Changing a nanobody against a Chromobacterium C-type lysozyme inhibitor domain

Our target is a C-type lysozyme inhibitor domain-containing protein from Chromobacterium: MKAWKPALLGAALLGTAMAAVAEPVGEVMHTIKYRCNGSKMVVVEYPKPEQDSSAAIRLNWNNHHYRLTPAKVAQGERYVSQQLIWSLRDEQARLTTRGGRVLAQDCREMQLPASGS

Our starting binder is a nanobody of 121 residues: EVQLVESGGGTVQPGGSLRLSCEVSGTISNIIFLGWDRQAPGKQRELVATISVGGRKYYADSVKGRFAISRDKDKNTVYLEMNNLKPEDTAVYYCDVTRWKDNSDGVTKSWGQGTQVTVSS

The two are predicted to dock like this:
Amino acid sequence: MKAWKPALLGAALLGTAMAAVAEPVGEVMHTIKYRCNGSKMVVVEYPKPEQDSSAAIRLNWNNHHYRLTPAKVAQGERYVSQQLIWSLRDEQARLTTRGGRVLAQDCREMQLPASGS
Amino acid sequence: EVQLVESGGGTVQPGGSLRLSCEVSGTISNIIFLGWDRQAPGKQRELVATISVGGRKYYADSVKGRFAISRDKDKNTVYLEMNNLKPEDTAVYYCDVTRWKDNSDGVTKSWGQGTQVTVSS
């Protein structure tokens, strides 16, 4: 039961495992996994480059999901919530609390495997 | 205004490797991403890879695990290392820059003239 949904047709496109179909667009986000000092892991979903670069990201830390919004900075990238700050500069990232306590540091993107992972 | 000059294209056999370079010059402000697009004959231009100013990377599914994007420490040059090349990678490769518009919430994108990559089978 695959459904195709053009913008004007009301065909319900949402199904299981549909490979779509045109748009689902599906993927408006892409995931990056980070390995940090102390064998810590942070997983972040960012908007794909074709999407709105001001959109929120979703960060997974210790099996909890957090929504962070971009904040302007002079260099690099920063994303903030009421609880957390995720900062990136020079291919390294850092996760801290709002009060400055470091939760994960020296976070680097894990290398993409040559075959599926 | 920005100028983008690609180099490093050429012809290789399947399984071969190439490294593309893009020198970015001119007045560059508010850069968000640097990246590479490609266009094969008869196809639409597609995104290949990007790197943000903070260093986060994105790859199209068709090149994940084979291509690697990187940037020079002085931030004026972006590279695309292409490994295990296949005939379907044959295309003109364009360097691109995405930046915030000065007076609005939108972005603007600029491309170079392109460099040809041919993977002969």

Numbering runs sequentially along each chain, with no antibody scheme applied. Every structure and outcome here is a computed prediction, untested by experiment.

The site combines target strands, carrying His30, Tyr46, Glu77, Tyr79 and Glu109, with loops carrying Lys48, Pro49, Gly76 and Glu91. The nanobody meets it mostly through CDR2, its second binding loop. Binder Ser52 and the Gly54 backbone hydrogen-bond to target Glu77, while binder Arg56 and Lys57 form salt bridges with target Glu77 and Glu91, respectively. Nearby, binder Leu47, Thr50 and Tyr58 gather around target Pro49. Each design is made from, and compared with, the current lead, which at first is the starting nanobody.

Design 1. So here's the deal with the p.Gly54Phe variant: it is predicted to bind far worse than the current lead. The backbone of binder Gly54 hydrogen-bonds to target Glu77 and to the backbone of target Glu91. With phenylalanine there, no reliable binding arrangement emerges. Plausibly, this close approach needs glycine's small size or its unusual freedom of backbone angles.

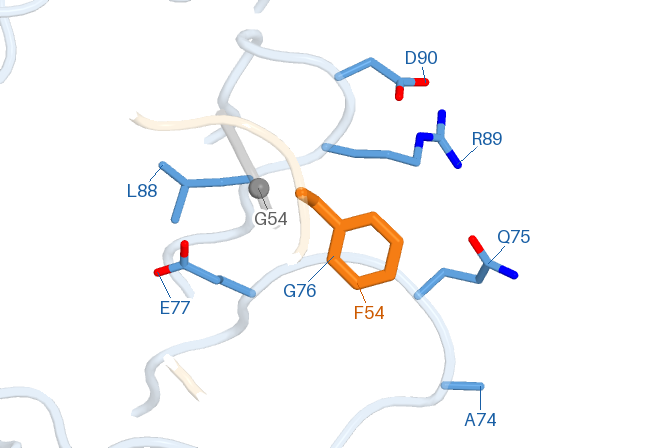
The p.Gly54Phe change, with the old residue in gray, the new side chain in orange, and target residues including Gly76, Glu77 and Leu88 in blue. The close-ups each come from a single predicted structure, whose polar contacts are dashed; only those that persist from model to model count as bonds in the text.

Design 2. Here is the binder carrying p.Ile51Phe and p.Ser52Glu, which is modelled to fall far short of the current lead. In CDR2, Ile51 only grazes target Glu91, and Ser52 hydrogen-bonds to target Glu77. The variant cannot be placed with confidence. Putting a glutamate beside that acid may turn a hydrogen bond into repulsion, though this design does not separate the changes.

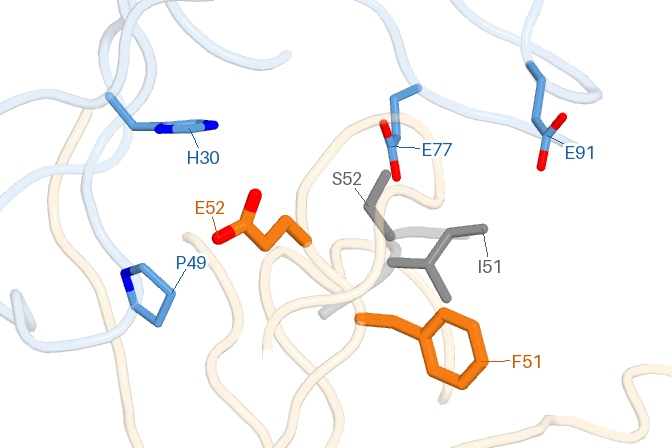
The p.Ser52Glu and p.Ile51Phe changes, with target His30, Pro49, Glu77 and Glu91.

Design 3. Combining p.Arg56Ser with p.Trp100Tyr is likely a large setback. Binder Arg56 lies against target Tyr46 and Glu77, pairs with the latter's charge and hydrogen-bonds to target Tyr79. Trp100, in CDR3, merely brushes target Ser53 and Ser54. The new contacts are uncertain, but losing arginine is the likelier cause, since serine has neither its reach nor its charge.

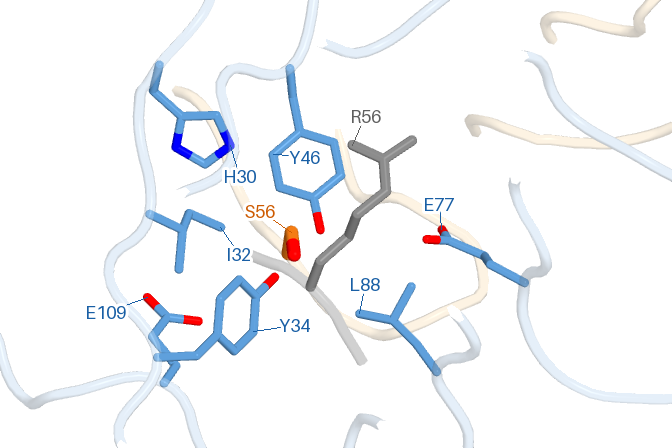
The p.Arg56Ser change, with target residues including Ile32, Tyr46, Glu77 and Leu88.

Design 4. We look next at p.Gly54Tyr, and the predicted call is greatly reduced binding. No dependable complex replaces the one in which binder Gly54 bonds to target Glu77 and Glu91. Tyrosine's hydroxyl offers no rescue relative to phenylalanine, which fits a position that works through its backbone.

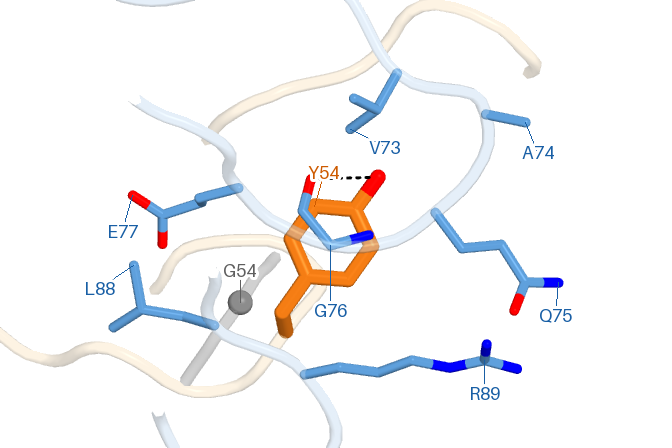
The p.Gly54Tyr change, with target residues including Gln75, Gly76, Glu77 and Leu88.

Design 5. Here's the deal with p.Leu34Met plus p.Trp100Phe: predicted binding is about the same, so the current lead stays. Neither leucine nor methionine at CDR1 position 34 keeps a steady contact with the target. Binder Phe100 loses tryptophan's faint touch on target Ser53 and Ser54, suggesting that this touch is dispensable.

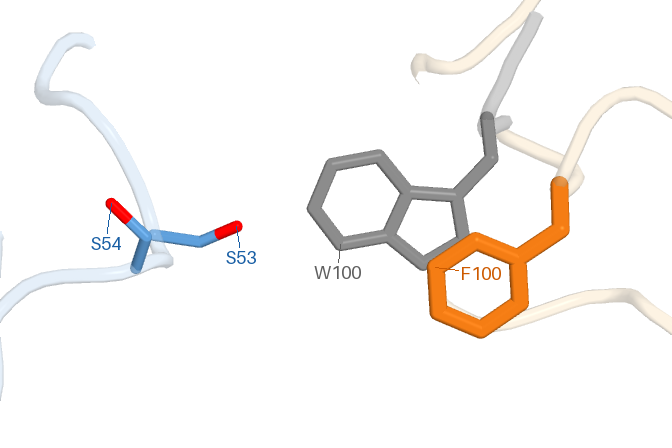
The p.Trp100Phe change, with target Ser53 and Ser54.

Design 6. Now take the binder carrying p.Phe33Arg and p.Gly54Met, which is predicted to underperform the current lead by a wide margin. Phe33, in CDR1, only skims target Ser53, whereas binder Gly54 bonds to target Glu77 and Glu91. The variant finds no convincing fit. Losing glycine could be enough to explain this, even with flexible methionine, so we cannot judge Arg33 separately.

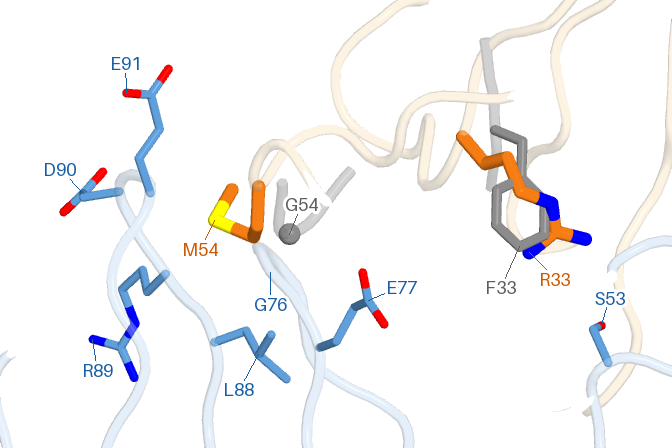
The p.Gly54Met and p.Phe33Arg changes, with target residues including Ser53, Glu77 and Glu91.

Design 7. The pair p.Gly55Ala and p.Lys57Ser is likely a major step backward. Binder Gly55 lightly touches target Glu77, Glu91 and Glu109. Binder Lys57 makes a salt bridge to Glu91 and a backbone hydrogen bond to Glu109. The variant's placement is unresolved. Serine cannot keep the salt bridge, and alanine may strain the loop, so either could be responsible.

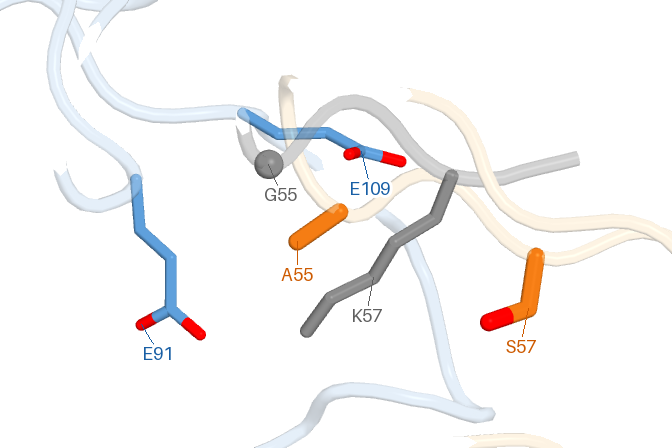
The p.Lys57Ser and p.Gly55Ala changes, with target Glu91 and Glu109.

Design 8. For p.Gly54Met with p.Tyr58Lys, the predicted call is much weaker binding. Binder Tyr58 rests against target His30, Lys48 and Pro49. Lysine would remove that broad ring and bring a positive charge near target Lys48. However, there is no trustworthy structure to inspect, and the loss of binder Gly54 could account for the result by itself.

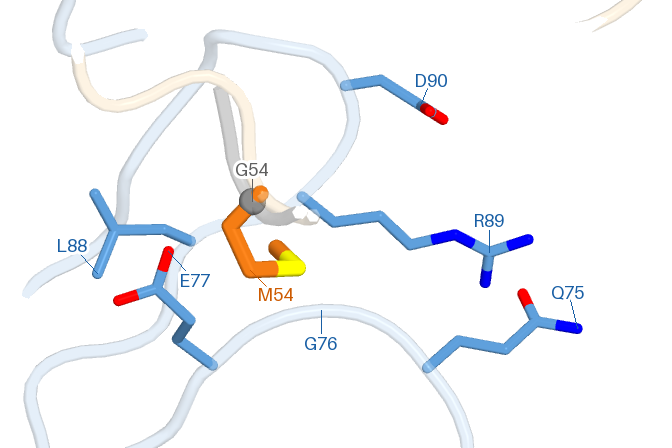
The p.Gly54Met change laid onto the earlier design's pose, with target residues including Gly76, Glu77 and Asp90.

Design 9. The story with p.Lys57Tyr and p.Tyr59Phe is that the variant is expected to bind far worse. Binder Lys57 pairs with target Glu91, while binder Tyr59 has no lasting target contact. No clear binding mode emerges afterward. The simplest inference is that a neutral ring at position 57 cannot replace a positive charge facing an acid.

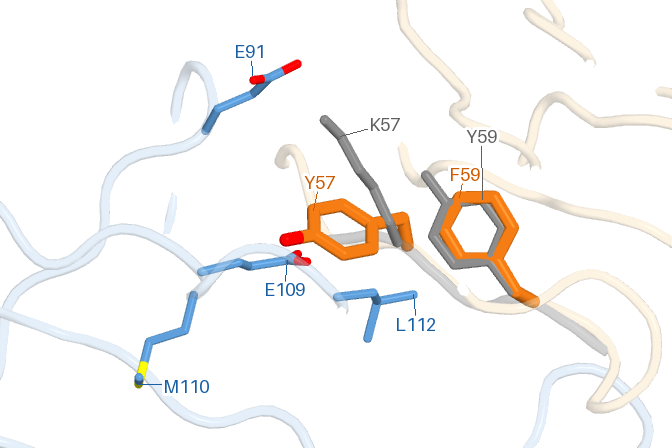
The p.Lys57Tyr and p.Tyr59Phe changes laid onto the earlier design's pose, with target Glu91, Glu109, Met110 and Leu112.

Design 10. Here is the binder carrying p.Gly54Asp and p.Tyr58Glu, which trails the current lead badly in predicted binding. The changes affect both the backbone bonded to target Glu77 and Glu91 and the ring against target Pro49, and the complex becomes uncertain. Added negative charge near an acidic surface may compound the loss of glycine.

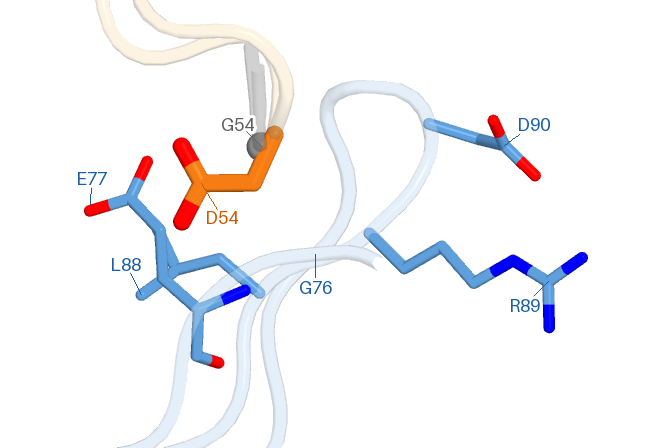
The p.Gly54Asp change laid onto the earlier design's pose, with target residues including Glu77, Arg89 and Asp90.

Design 11. On its own, p.Trp100Phe is likely an improvement, and this design becomes the current lead. Binder Trp100 grazes target Ser53 and Ser54, and the smaller phenylalanine grazes only Ser53, so these contacts do not explain the gain. The same change gives no advantage in design 5, which suggests that p.Leu34Met may offset it there.

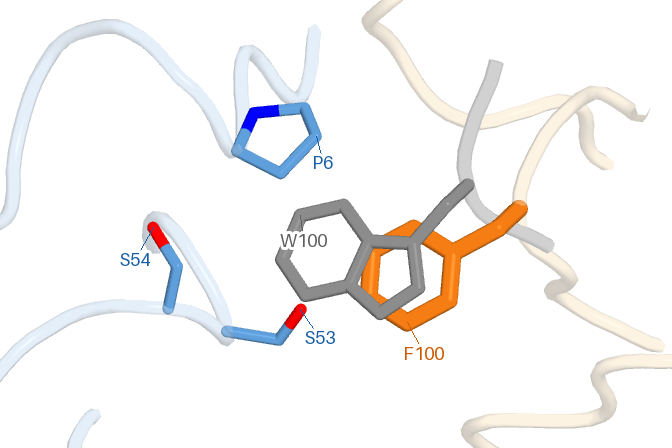
The p.Trp100Phe change, with target Pro6, Ser53 and Ser54.

Design 12. We turn to p.Gly55Asp, where the prediction is reduced binding. Binder Gly55 sits just within reach of target Glu77, Glu91 and Glu109. Aspartate holds no steady contact, and the nanobody docks differently. Repulsion from those acids could contribute, as could simply adding a side chain to a tight part of the loop.

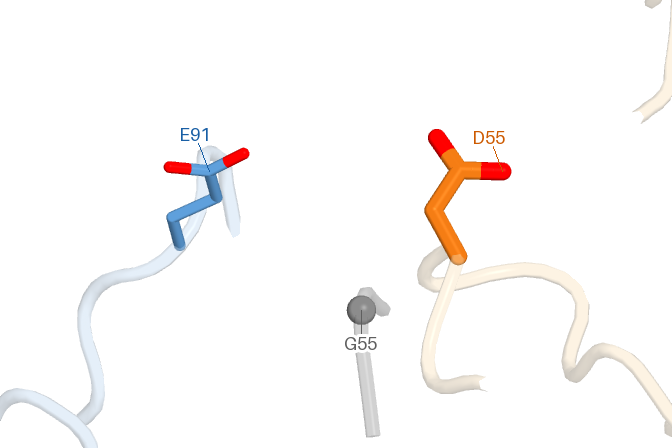
The p.Gly55Asp change, with target Glu91.

Design 13. So here's the deal with p.Ile51Asp plus p.Gly55Lys: computed binding is far worse. Both original binder residues lightly touch target Glu91, and the variant has no reliable placement. Lysine might seem suited to this acidic patch, but it costs a glycine, while aspartate puts a charge in a hydrophobic residue's place. Either could disturb CDR2.

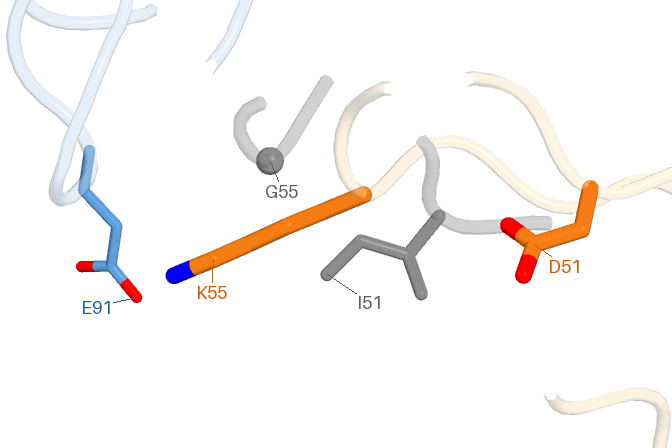
The p.Gly55Lys and p.Ile51Asp changes, with target Glu91.

Design 14. Consider the binder carrying p.Phe33Tyr and p.Gly55His, which is modelled to underperform the current lead. In that lead, binder Phe33 lies against target Pro49, and tyrosine does likewise. Binder His55 presses on target Glu91, but the nanobody shifts. Binder Gly54 loses its backbone bond with Glu91, and binder Lys57 loses both its salt bridge and its bond to target Glu109. Histidine seems to gain its contact at its neighbours' expense.

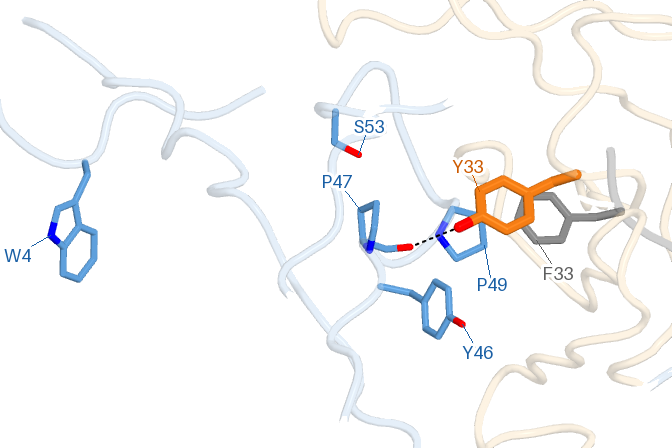
The p.Phe33Tyr change, with target residues including Tyr46, Pro47, Pro49 and Ser53.

Design 15. Pairing p.Phe33Tyr with p.Lys101Gly is likely a step forward, and both changes join Phe100 in the current lead. Binder position 33 keeps a ring against target Pro49, while CDR3 position 101 has no stable target contact before or after. The contacts leave the gain unexplained, and neither change can claim it alone. The result does point toward His55 as the problem in design 14.

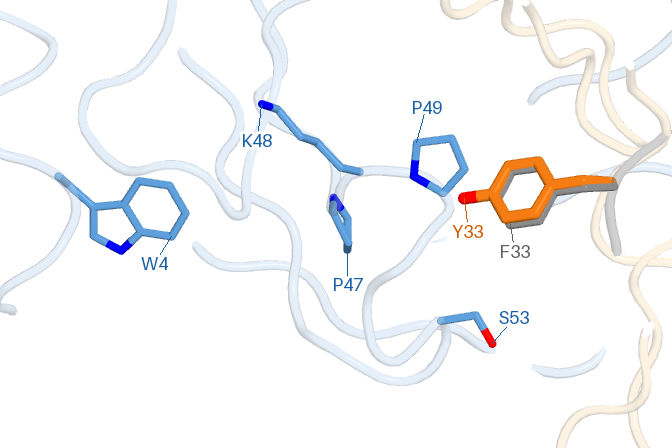
The p.Phe33Tyr change, with target residues including Pro47, Lys48, Pro49 and Ser53.

Design 16. We look at p.Arg56Lys with p.Lys57Arg, and the predicted call is sharply reduced binding. In the current lead, binder Arg56 lies against target Tyr46, Glu77 and Leu88. Lysine keeps the Tyr46 contact and the Glu77 salt bridge, and adds a hydrogen bond to target Tyr79, but loses the packing with Glu77 and Leu88. Binder Arg57 preserves the bonds to target Glu91 and Glu109. Charge alone therefore seems insufficient. Arginine's broad, flat end may matter at position 56, though a cost at 57 is not excluded.

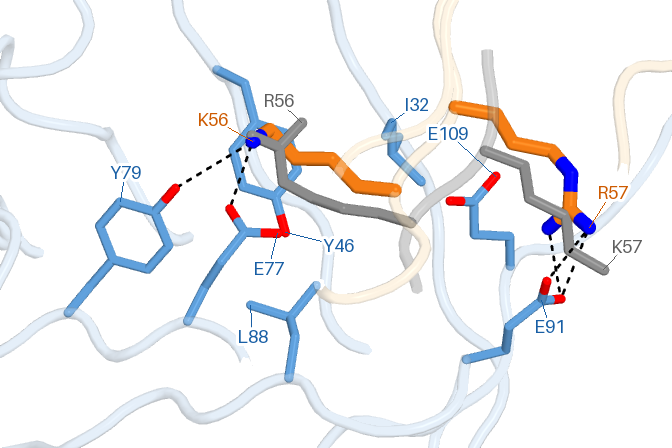
The p.Arg56Lys and p.Lys57Arg changes, with target residues including Tyr46, Glu77, Tyr79, Leu88 and Glu91.

Design 17. The deal with p.Gly54Ser plus p.Arg56Lys is that predicted binding is far worse. Both original binder residues engage target Glu77, glycine through its backbone and arginine through its side chain. Their replacements yield no credible complex. Even serine may be too much at position 54, but Lys56 also appears in design 16, so both remain suspects.

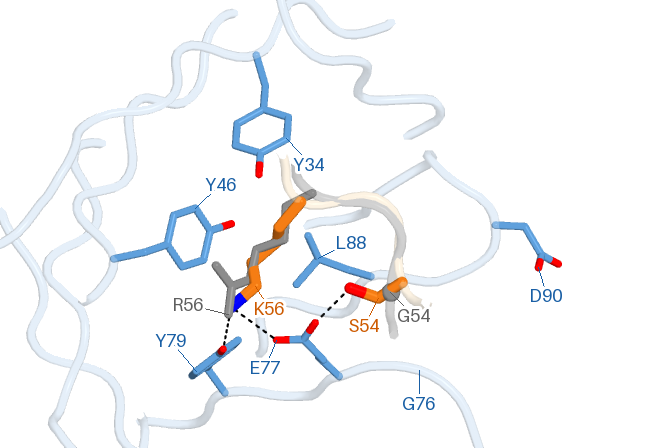
The p.Arg56Lys and p.Gly54Ser changes, with target residues including Tyr46, Glu77, Tyr79 and Leu88.

Design 18. Here is the binder carrying p.Thr50Arg and p.Ile51Phe, which is predicted to outperform the current lead and replaces it. Binder Arg50 rests on target Pro49, as threonine does, and binder Phe51 lies against target Glu91, which isoleucine scarcely reaches. Binder Arg56 also trades its packing on target Glu77 for target Ile32, keeping the salt bridge. Fuller packing, or more positive charge near an acidic site, may help, but the changes share the credit. In hindsight, Glu52 looks the likelier culprit in design 2.

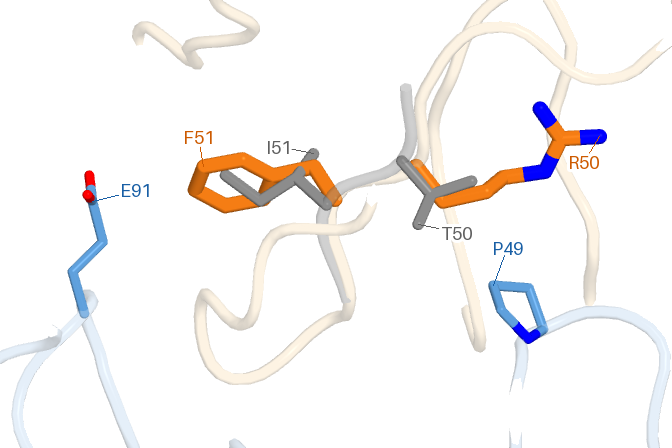
The p.Thr50Arg and p.Ile51Phe changes, with target Pro49 and Glu91.

Design 18 is the best overall, with a confidently modelled interface and far better predicted binding than the start. It carries p.Phe33Tyr, p.Thr50Arg, p.Ile51Phe, p.Trp100Phe and p.Lys101Gly.

Its sequence is: EVQLVESGGGTVQPGGSLRLSCEVSGTISNIIYLGWDRQAPGKQRELVARFSVGGRKYYADSVKGRFAISRDKDKNTVYLEMNNLKPEDTAVYYCDVTRFGDNSDGVTKSWGQGTQVTVSS

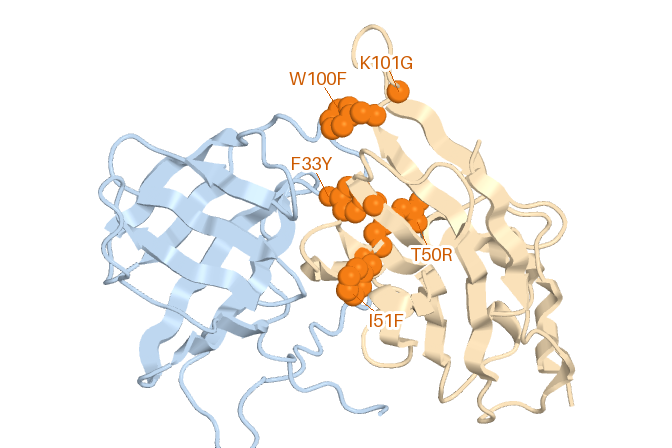
The whole final complex, with the target in pale blue, the binder in pale orange and the side chains that differ from the start as orange spheres.

So what does this target want? The predictions favor a CDR2 that brings backbone and positive charge close to target Glu77, Glu91 and Glu109. On the binder, that means glycine at 54 and 55, a small hydrogen-bonding serine at 52, arginine at 56 for both charge and packing, and lysine at 57 facing target Glu91. The glycines have support from single changes, while the other preferences are inferred from paired ones.

Around target Pro49, the favored design places binder Tyr33, framework Leu47, Arg50 and Tyr58, offering rings and hydrocarbon surface. Binder Phe51 and Val53 add packing against target Glu91 and Glu77, respectively. CDR3 has little direct contact, although the predictions prefer phenylalanine to tryptophan at 100. They argue against adding side chains at 54 or 55, introducing acids into CDR2, and removing or swapping the basic residues at 56 and 57.